Biochemist: The target is an ArsR family transcriptional regulator from Treponema, with this sequence: MSNKIDPVKLEQAQYEFKVCVPIFIALGDTTRQKICLDLAAAGTEGINVADLSGKTILSRPAISHHLKVLKDCGIVEPIKKGTQIFYRLRLKDSLVPMKKLIDTVEEILSEENSAEEP

The starting design is a 94-residue minibinder: DEEEESDEEKAEELKEIRDYIIPIPAYLLVILLKQYLPEDPDDDEEELYEKFKKKIKKMSGKKFRKFFDRLVEILGSDDPEEILKELLKELDED

Backbone model:
């Protein structure tokens, strides 16, 4: 490899990675992973904390704490249904910064490969 | 040489960043399977996750970008089940 990795693009990847860190932390917890699977099964209608508590050994306050972490990073969203709050997956907002990071990283790696083309 | 070490350090950092990235789309695929293809769910989510992680790690950069674009497409699609089935077929191809 005679080509250098562009330090400006590398710094951009580092910045975009830092933007994604809350998503990595939120989804790196096995309990939050399980909650997301339960939310996926509930679909677009969502599920409230009471019904989630029936699917796990966690107390309602513990489930609410995990949902807040997921909500704060955009992975789930609350839906008000009368006097109750339901939660459902909102993955699109979480994927935007991930796509930016992936594009930056793979552009750098693609430049390295194209140097071997001829 | 100082330039070669600098490039090796940068390449290592990119690999570390990629290693942090790969678990997320693998896990998202498990989530999407449960949401859109519940008729034939694999109850062993950890086994599916590890399978997908290994498959994604082996992807070329071009294939990985296309794969991730397809994941994003599912979220806005009128037919997410079809896109997801296509992704699963692509993952099973060597």
């Amino acid at each position: 490899m005679s080509n250098k990795i562009d330090p400006v693009k590398l710094e951009q990847a580092q910045y975009e990675f830092k933007v994604c860190v809350p998503i990595f932390i939120a989804l790196g917890d096995t309990t939050r992973q399980k909650i997301c699977l339960d939310l996926a099964a509930a679909g677009t209608e969502g599920i409230n904390v009471a019904d989630l508590s029936g699917k796990t050994i966690l107390s309602r306050p513990a489930i609410s704490h995990h949902l807040k972490v997921l909500k704060d990073c955009g992975i789930v969203e609350p839906i008000k249904k009368g006097t109750q709050i339901f939660y459902r997956l909102r993955l699109k907002d979480s994927l935007v910064p991930m796509k930016k990071l992936i594009d930056t990283v793979e552009e750098i790696l693609s430049e390295e490969n194209s140097a071997e083309e001829p | 040489d100082e330039e070669e070490e600098s490039d090796e350090e940068k390449a290592e950092e990119l690999k570390e960043i990629r290693d942090y990235i790969i678990p997320i789309p693998a896990y998202l695929l498990v989530i999407l399977l449960k949401q859109y293809l519940p008729e034939d769910p694999d109850d062993d989510e950890e086994e599916l996750y590890e399978k997908f992680k290994k498959k994604i790690k082996k992807m070329s950069g071009k294939k990985f970008r296309k794969f991730f674009d397809r994941l994003v497409e599912i979220l806005g699609s009128d037919d997410p089940e079809e896109i997801l089935k296509e992704l699963l077929k692509e993952l099973d191809e060597d």

Where does it sit?

Structural biologist: On a largely helical surface, where the target's hydrophobic Phe17, Phe24, Met98 and Ile102 lie near its charged Lys99, Asp103 and Glu106. All structures and binding effects here are computed, not measured.

Biochemist: Explain briefly how the first trial, F68L, changes binding.

Structural biologist: It erodes predicted binding. Phe68, in binder helix 3, lies against the target's Leu95, Met98, Lys99 and Ile102. Leucine gives no reliable pose and may be too small for that space.

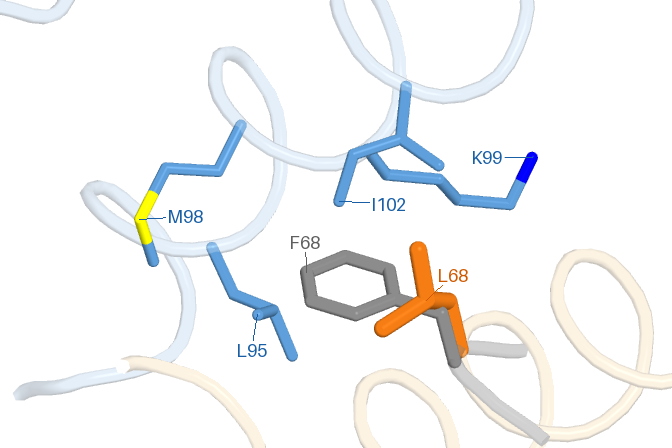
F68L, with the old side chain gray, the new one orange, and target Leu95, Met98, Lys99 and Ile102 blue. Here and below, any dashes link polar atoms that lie close in one sampled model; the discussion ignores those that don't recur across predictions.

Biochemist: Could Y20Q cost the binder some of its grip?

Structural biologist: No, the predicted grip tightens, so Y20Q enters the working design. In binder helix 1, Tyr20 touches target Phe17 and Phe24, whereas glutamine keeps only Phe17. Binder Gln35 also gains a hydrogen bond to the backbone of target Ala40, so losing the ring may let the helix settle better.

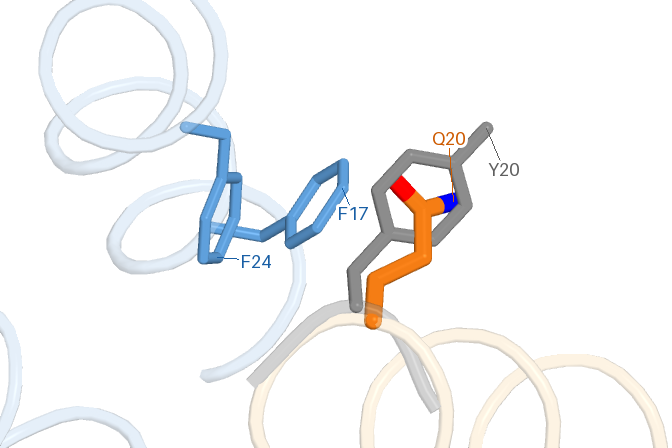
Y20Q beside target Phe17 and Phe24.

Biochemist: Would L14F make the binder better?

Structural biologist: Probably not; it looks far worse. Leu14, in binder helix 1, nestles among target Ile5, Leu10, Val105 and Ile108. Phenylalanine leaves the pose uncertain, perhaps because its rigid ring crowds this cluster.

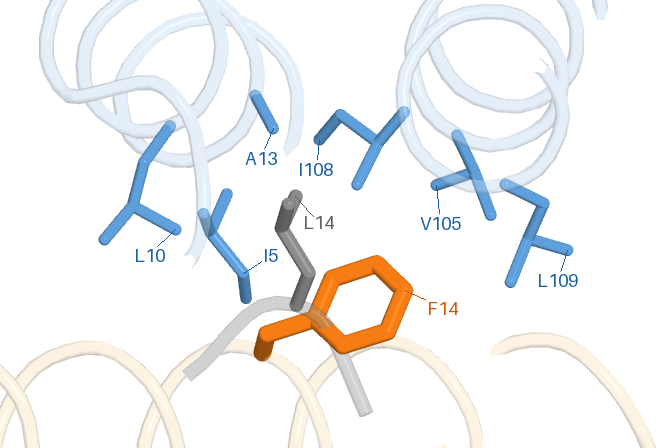
L14F among target Ile5, Leu10, Val105 and Ile108.

Biochemist: Is it true that D69E would leave binding unaffected?

Structural biologist: No, predicted binding drops sharply. Asp69, in binder helix 3, forms a salt bridge with target Lys99. Glutamate keeps the charge but yields no dependable pose, which suggests that length matters too.

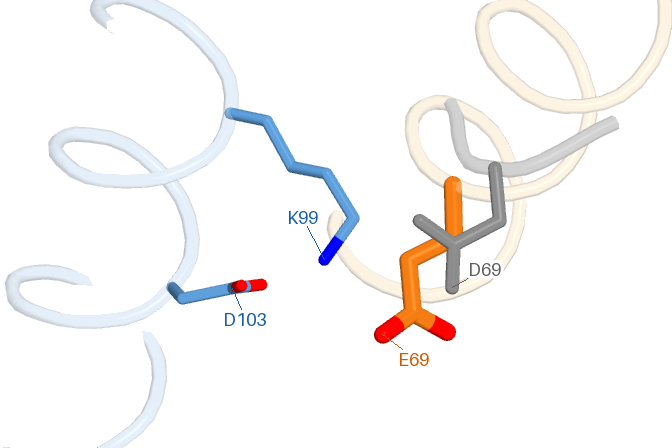
D69E near target Lys99 and Asp103.

Biochemist: How does Y27V change binding?

Structural biologist: It severely erodes modelled binding. Tyr27, in binder helix 1, rests on target Gln33 and hydrogen-bonds to its backbone. Valine loses both interactions and only grazes target Cys36, apparently lacking the reach.

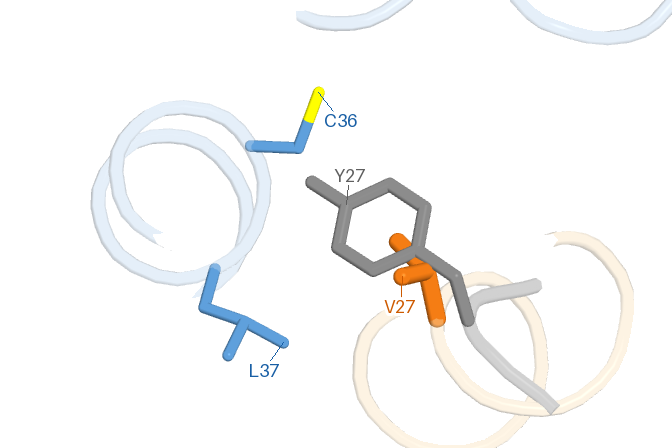
Y27V near target Cys36 and Leu37, with the old binder laid onto the new pose.

Biochemist: Could Y27R cost the binder some grip?

Structural biologist: Yes, the predicted grip loosens. Arginine reaches target Gln33 but lacks tyrosine's hydrogen bond. Elsewhere, binder Asp7 meets target Lys4, and binder Ile21 leaves target Met98. Length alone seems a poor substitute for an aromatic ring.

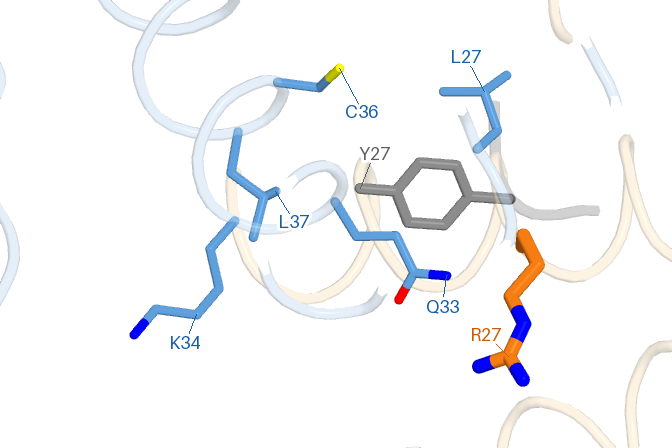
Y27R with target Leu27, Gln33, Cys36 and Leu37.

Biochemist: Would I17N improve the binder?

Structural biologist: Probably not; it looks much worse. Ile17, in binder helix 1, contacts target Phe17 and Leu101. Asparagine cannot be placed with confidence, and burying its polar amide against those hydrophobic residues is probably costly.

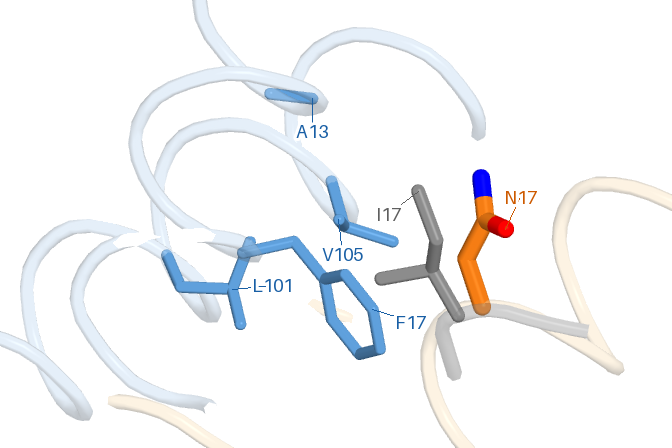
I17N near target Phe17 and Leu101, with the variant laid onto the earlier design's pose.

Biochemist: Is binding unaffected by F68M?

Structural biologist: No, it is expected to drop. Methionine retains phenylalanine's target partners, Leu95, Met98, Lys99 and Ile102, and nearby binder residues add contacts, but binder Gln35 loses its hydrogen bond to target Ala40. A flexible chain may fill this space less well than a flat ring.

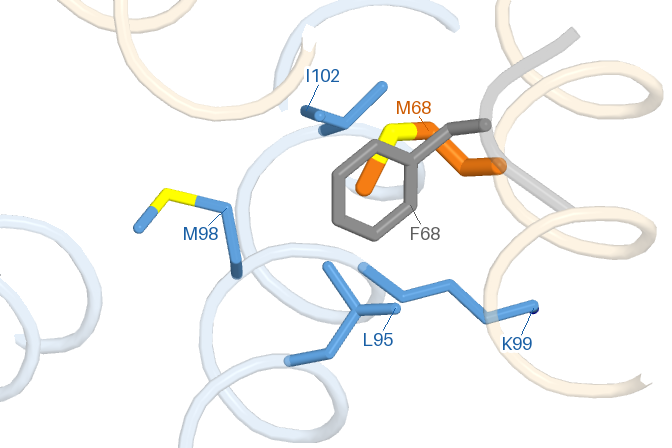
F68M against target Leu95, Met98, Lys99 and Ile102.

Biochemist: Explain briefly what Y27W does to binding.

Structural biologist: It boosts predicted binding, and Y27W joins the working design. Tryptophan gives up tyrosine's hydrogen bond but stays against target Gln33 and adds target Leu27, while binder Ile31 picks up target Cys36. A broad aromatic surface seems to matter more than that bond.

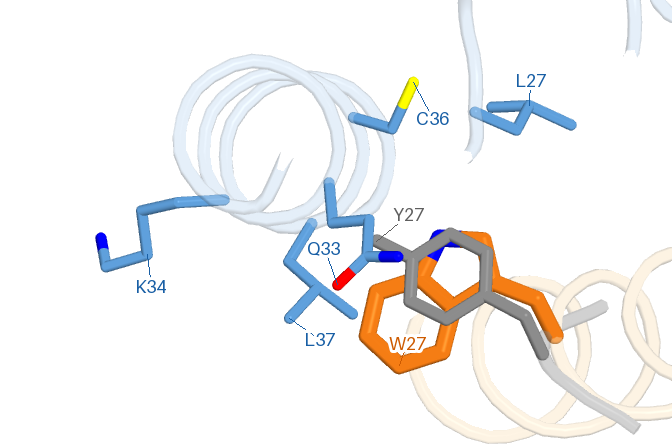
Y27W with target Leu27, Gln33, Cys36 and Leu37.

Biochemist: Could I17A cost the binder some of its hold?

Structural biologist: Yes, the computed hold loosens greatly. Alanine still touches target Phe17 but no longer Leu101. Binder Glu13 also loses target Gln14, and binder Leu14 loses target Ile5. Together with asparagine, this suggests the position needs both bulk and hydrophobicity.

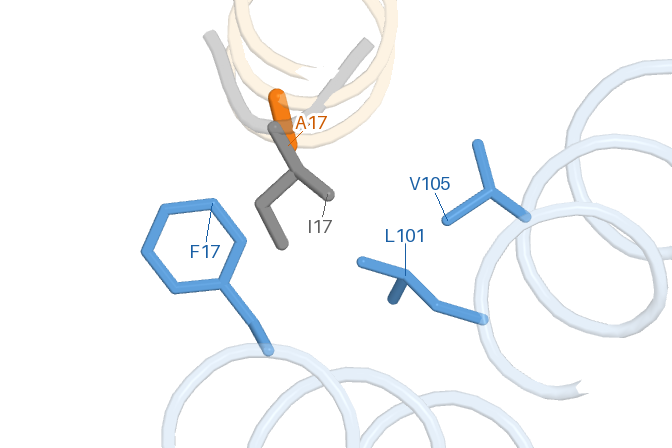
I17A beside target Phe17, Leu101 and Val105.

Biochemist: Would R18Y make a better binder?

Structural biologist: Probably not; it looks worse. Arg18, in binder helix 1, forms a salt bridge with target Glu106, whereas tyrosine leans on target Val105. The backbone of binder Lys62 gains a hydrogen bond to that glutamate, but apparently cannot replace the charge pair.

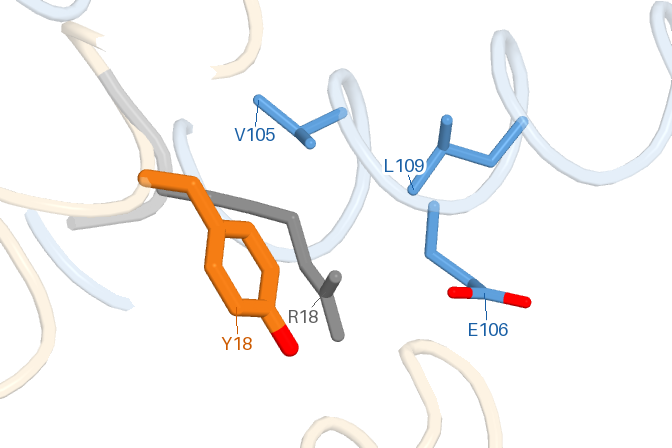
R18Y near target Val105, Glu106 and Leu109.

Biochemist: Is it true that F68I leaves binding as it is?

Structural biologist: No, predicted binding falls steeply. Where phenylalanine fits against target Met98, Ile102 and their neighbours, isoleucine gives no trustworthy pose. It lacks the ring, and branching close to the backbone may make the fit harder still.

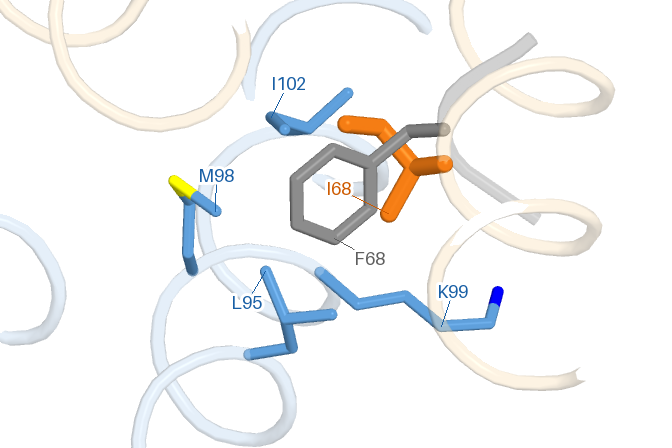
F68I with target Leu95, Met98, Lys99 and Ile102.

Biochemist: How, in brief, does G61R change binding?

Structural biologist: It greatly erodes modelled binding. Gly61, in binder helix 3, only brushes target Glu106, while arginine contacts both Glu106 and Leu109 of the target. Those added contacts don't explain the loss, though arginine may be too bulky here.

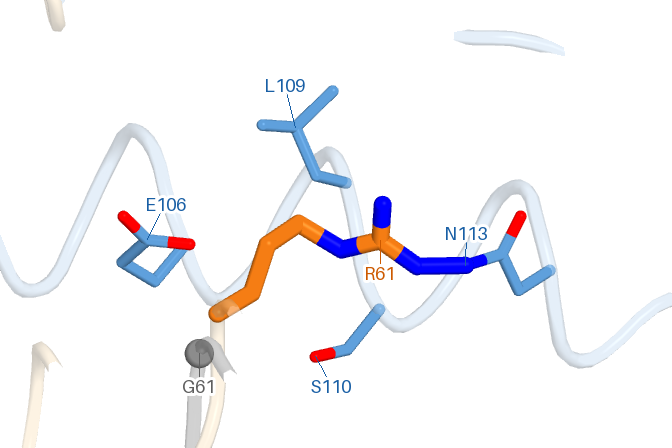
G61R near target Glu106, Leu109, Ser110 and Asn113.

Biochemist: Could E45Q cost any grip?

Structural biologist: No, the predicted grip stays about as before. Glu45, in binder helix 2, lies against target Leu37, as does glutamine, so the charge seems dispensable. The working design keeps glutamate.

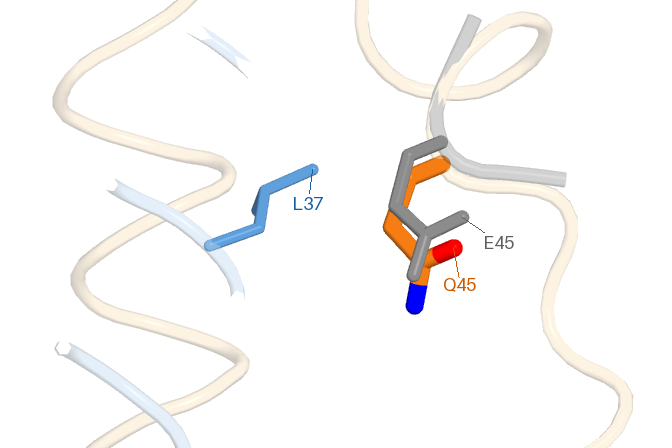
E45Q beside target Leu37.

Biochemist: Would G61S make the binder better?

Structural biologist: Probably, yes, and the working design takes up this mutation. Where glycine hardly reaches target Glu106, serine rests against it and forms a hydrogen bond. Target Leu95 also trades contact with binder Phe68 for binder Leu28. A small polar side chain seems to suit a gap that arginine overfills.

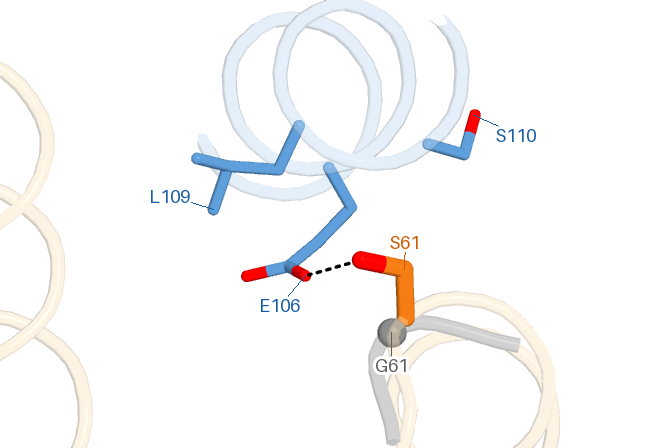
G61S near target Glu106, Leu109 and Ser110.

Biochemist: Is it true that E13F would leave binding unaffected?

Structural biologist: No, computed binding drops. Glu13, in binder helix 1, hydrogen-bonds to target Gln14. Phenylalanine touches target Gln14 and Leu10 but cannot make that bond, and binder Trp27 loses target Leu91. The polar link appears worth more than the extra packing.

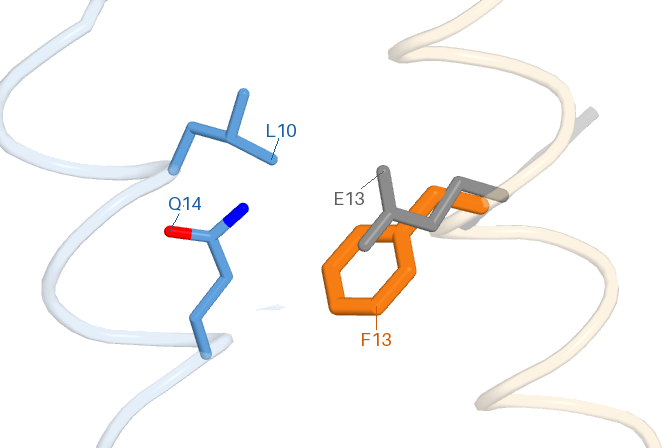
E13F beside target Leu10 and Gln14.

Biochemist: Explain how L75V changes binding.

Structural biologist: It leaves predicted binding about as is, so Leu75 stays. In binder helix 3, leucine contacts target Leu91 and Lys92, and valine adds target Leu95. Other contacts come and go, apparently balancing out.

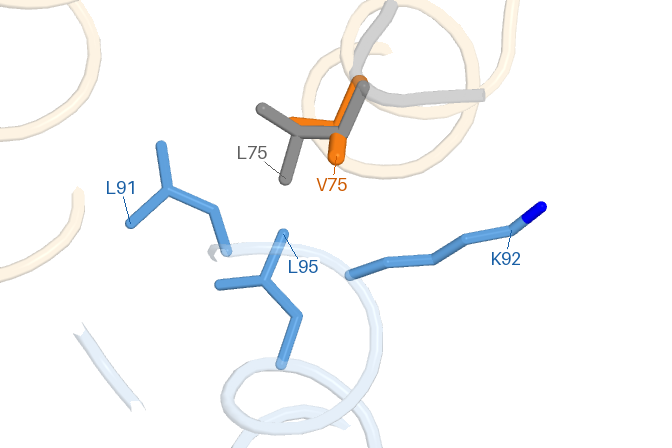
L75V with target Leu91, Lys92 and Leu95.

Biochemist: Which design is best overall?

Structural biologist: The one carrying Y20Q, Y27W and G61S. It is predicted to be far better than the start, with a confidently modelled interface. Its sequence is: DEEEESDEEKAEELKEIRDQIIPIPAWLLVILLKQYLPEDPDDDEEELYEKFKKKIKKMSSKKFRKFFDRLVEILGSDDPEEILKELLKELDED

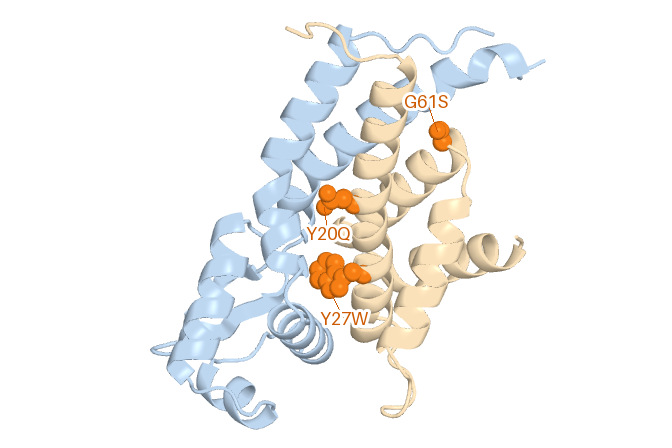
The final complex, with the target pale blue, the binder pale orange, and side chains that differ from the start as orange spheres.

Biochemist: So what does this target want from a binder?

Structural biologist: The predictions favor a closely fitted hydrophobic face on binder helices 1 and 3. That means leucine at 14 between target Leu10 and Val105, isoleucine at 17 against target Phe17 and Leu101, tryptophan at 27 by target Leu27, and phenylalanine at 68 against target Met98 and Ile102.

Around that face, they favor polar partners of suitable length: binder Glu13 for target Gln14, binder Arg18 and Ser61 for target Glu106, and binder Asp69 for target Lys99. On the binder, glutamine is preferred to tyrosine at 20, while 45 and 75 tolerate the conservative swaps tried.

They argue against a bulky ring at binder position 14, a small or polar residue at 17, losing the aromatic ring at 27 or 68, arginine at 61, a longer acid at 69, and trading the polar links at 13 or 18 for aromatic packing.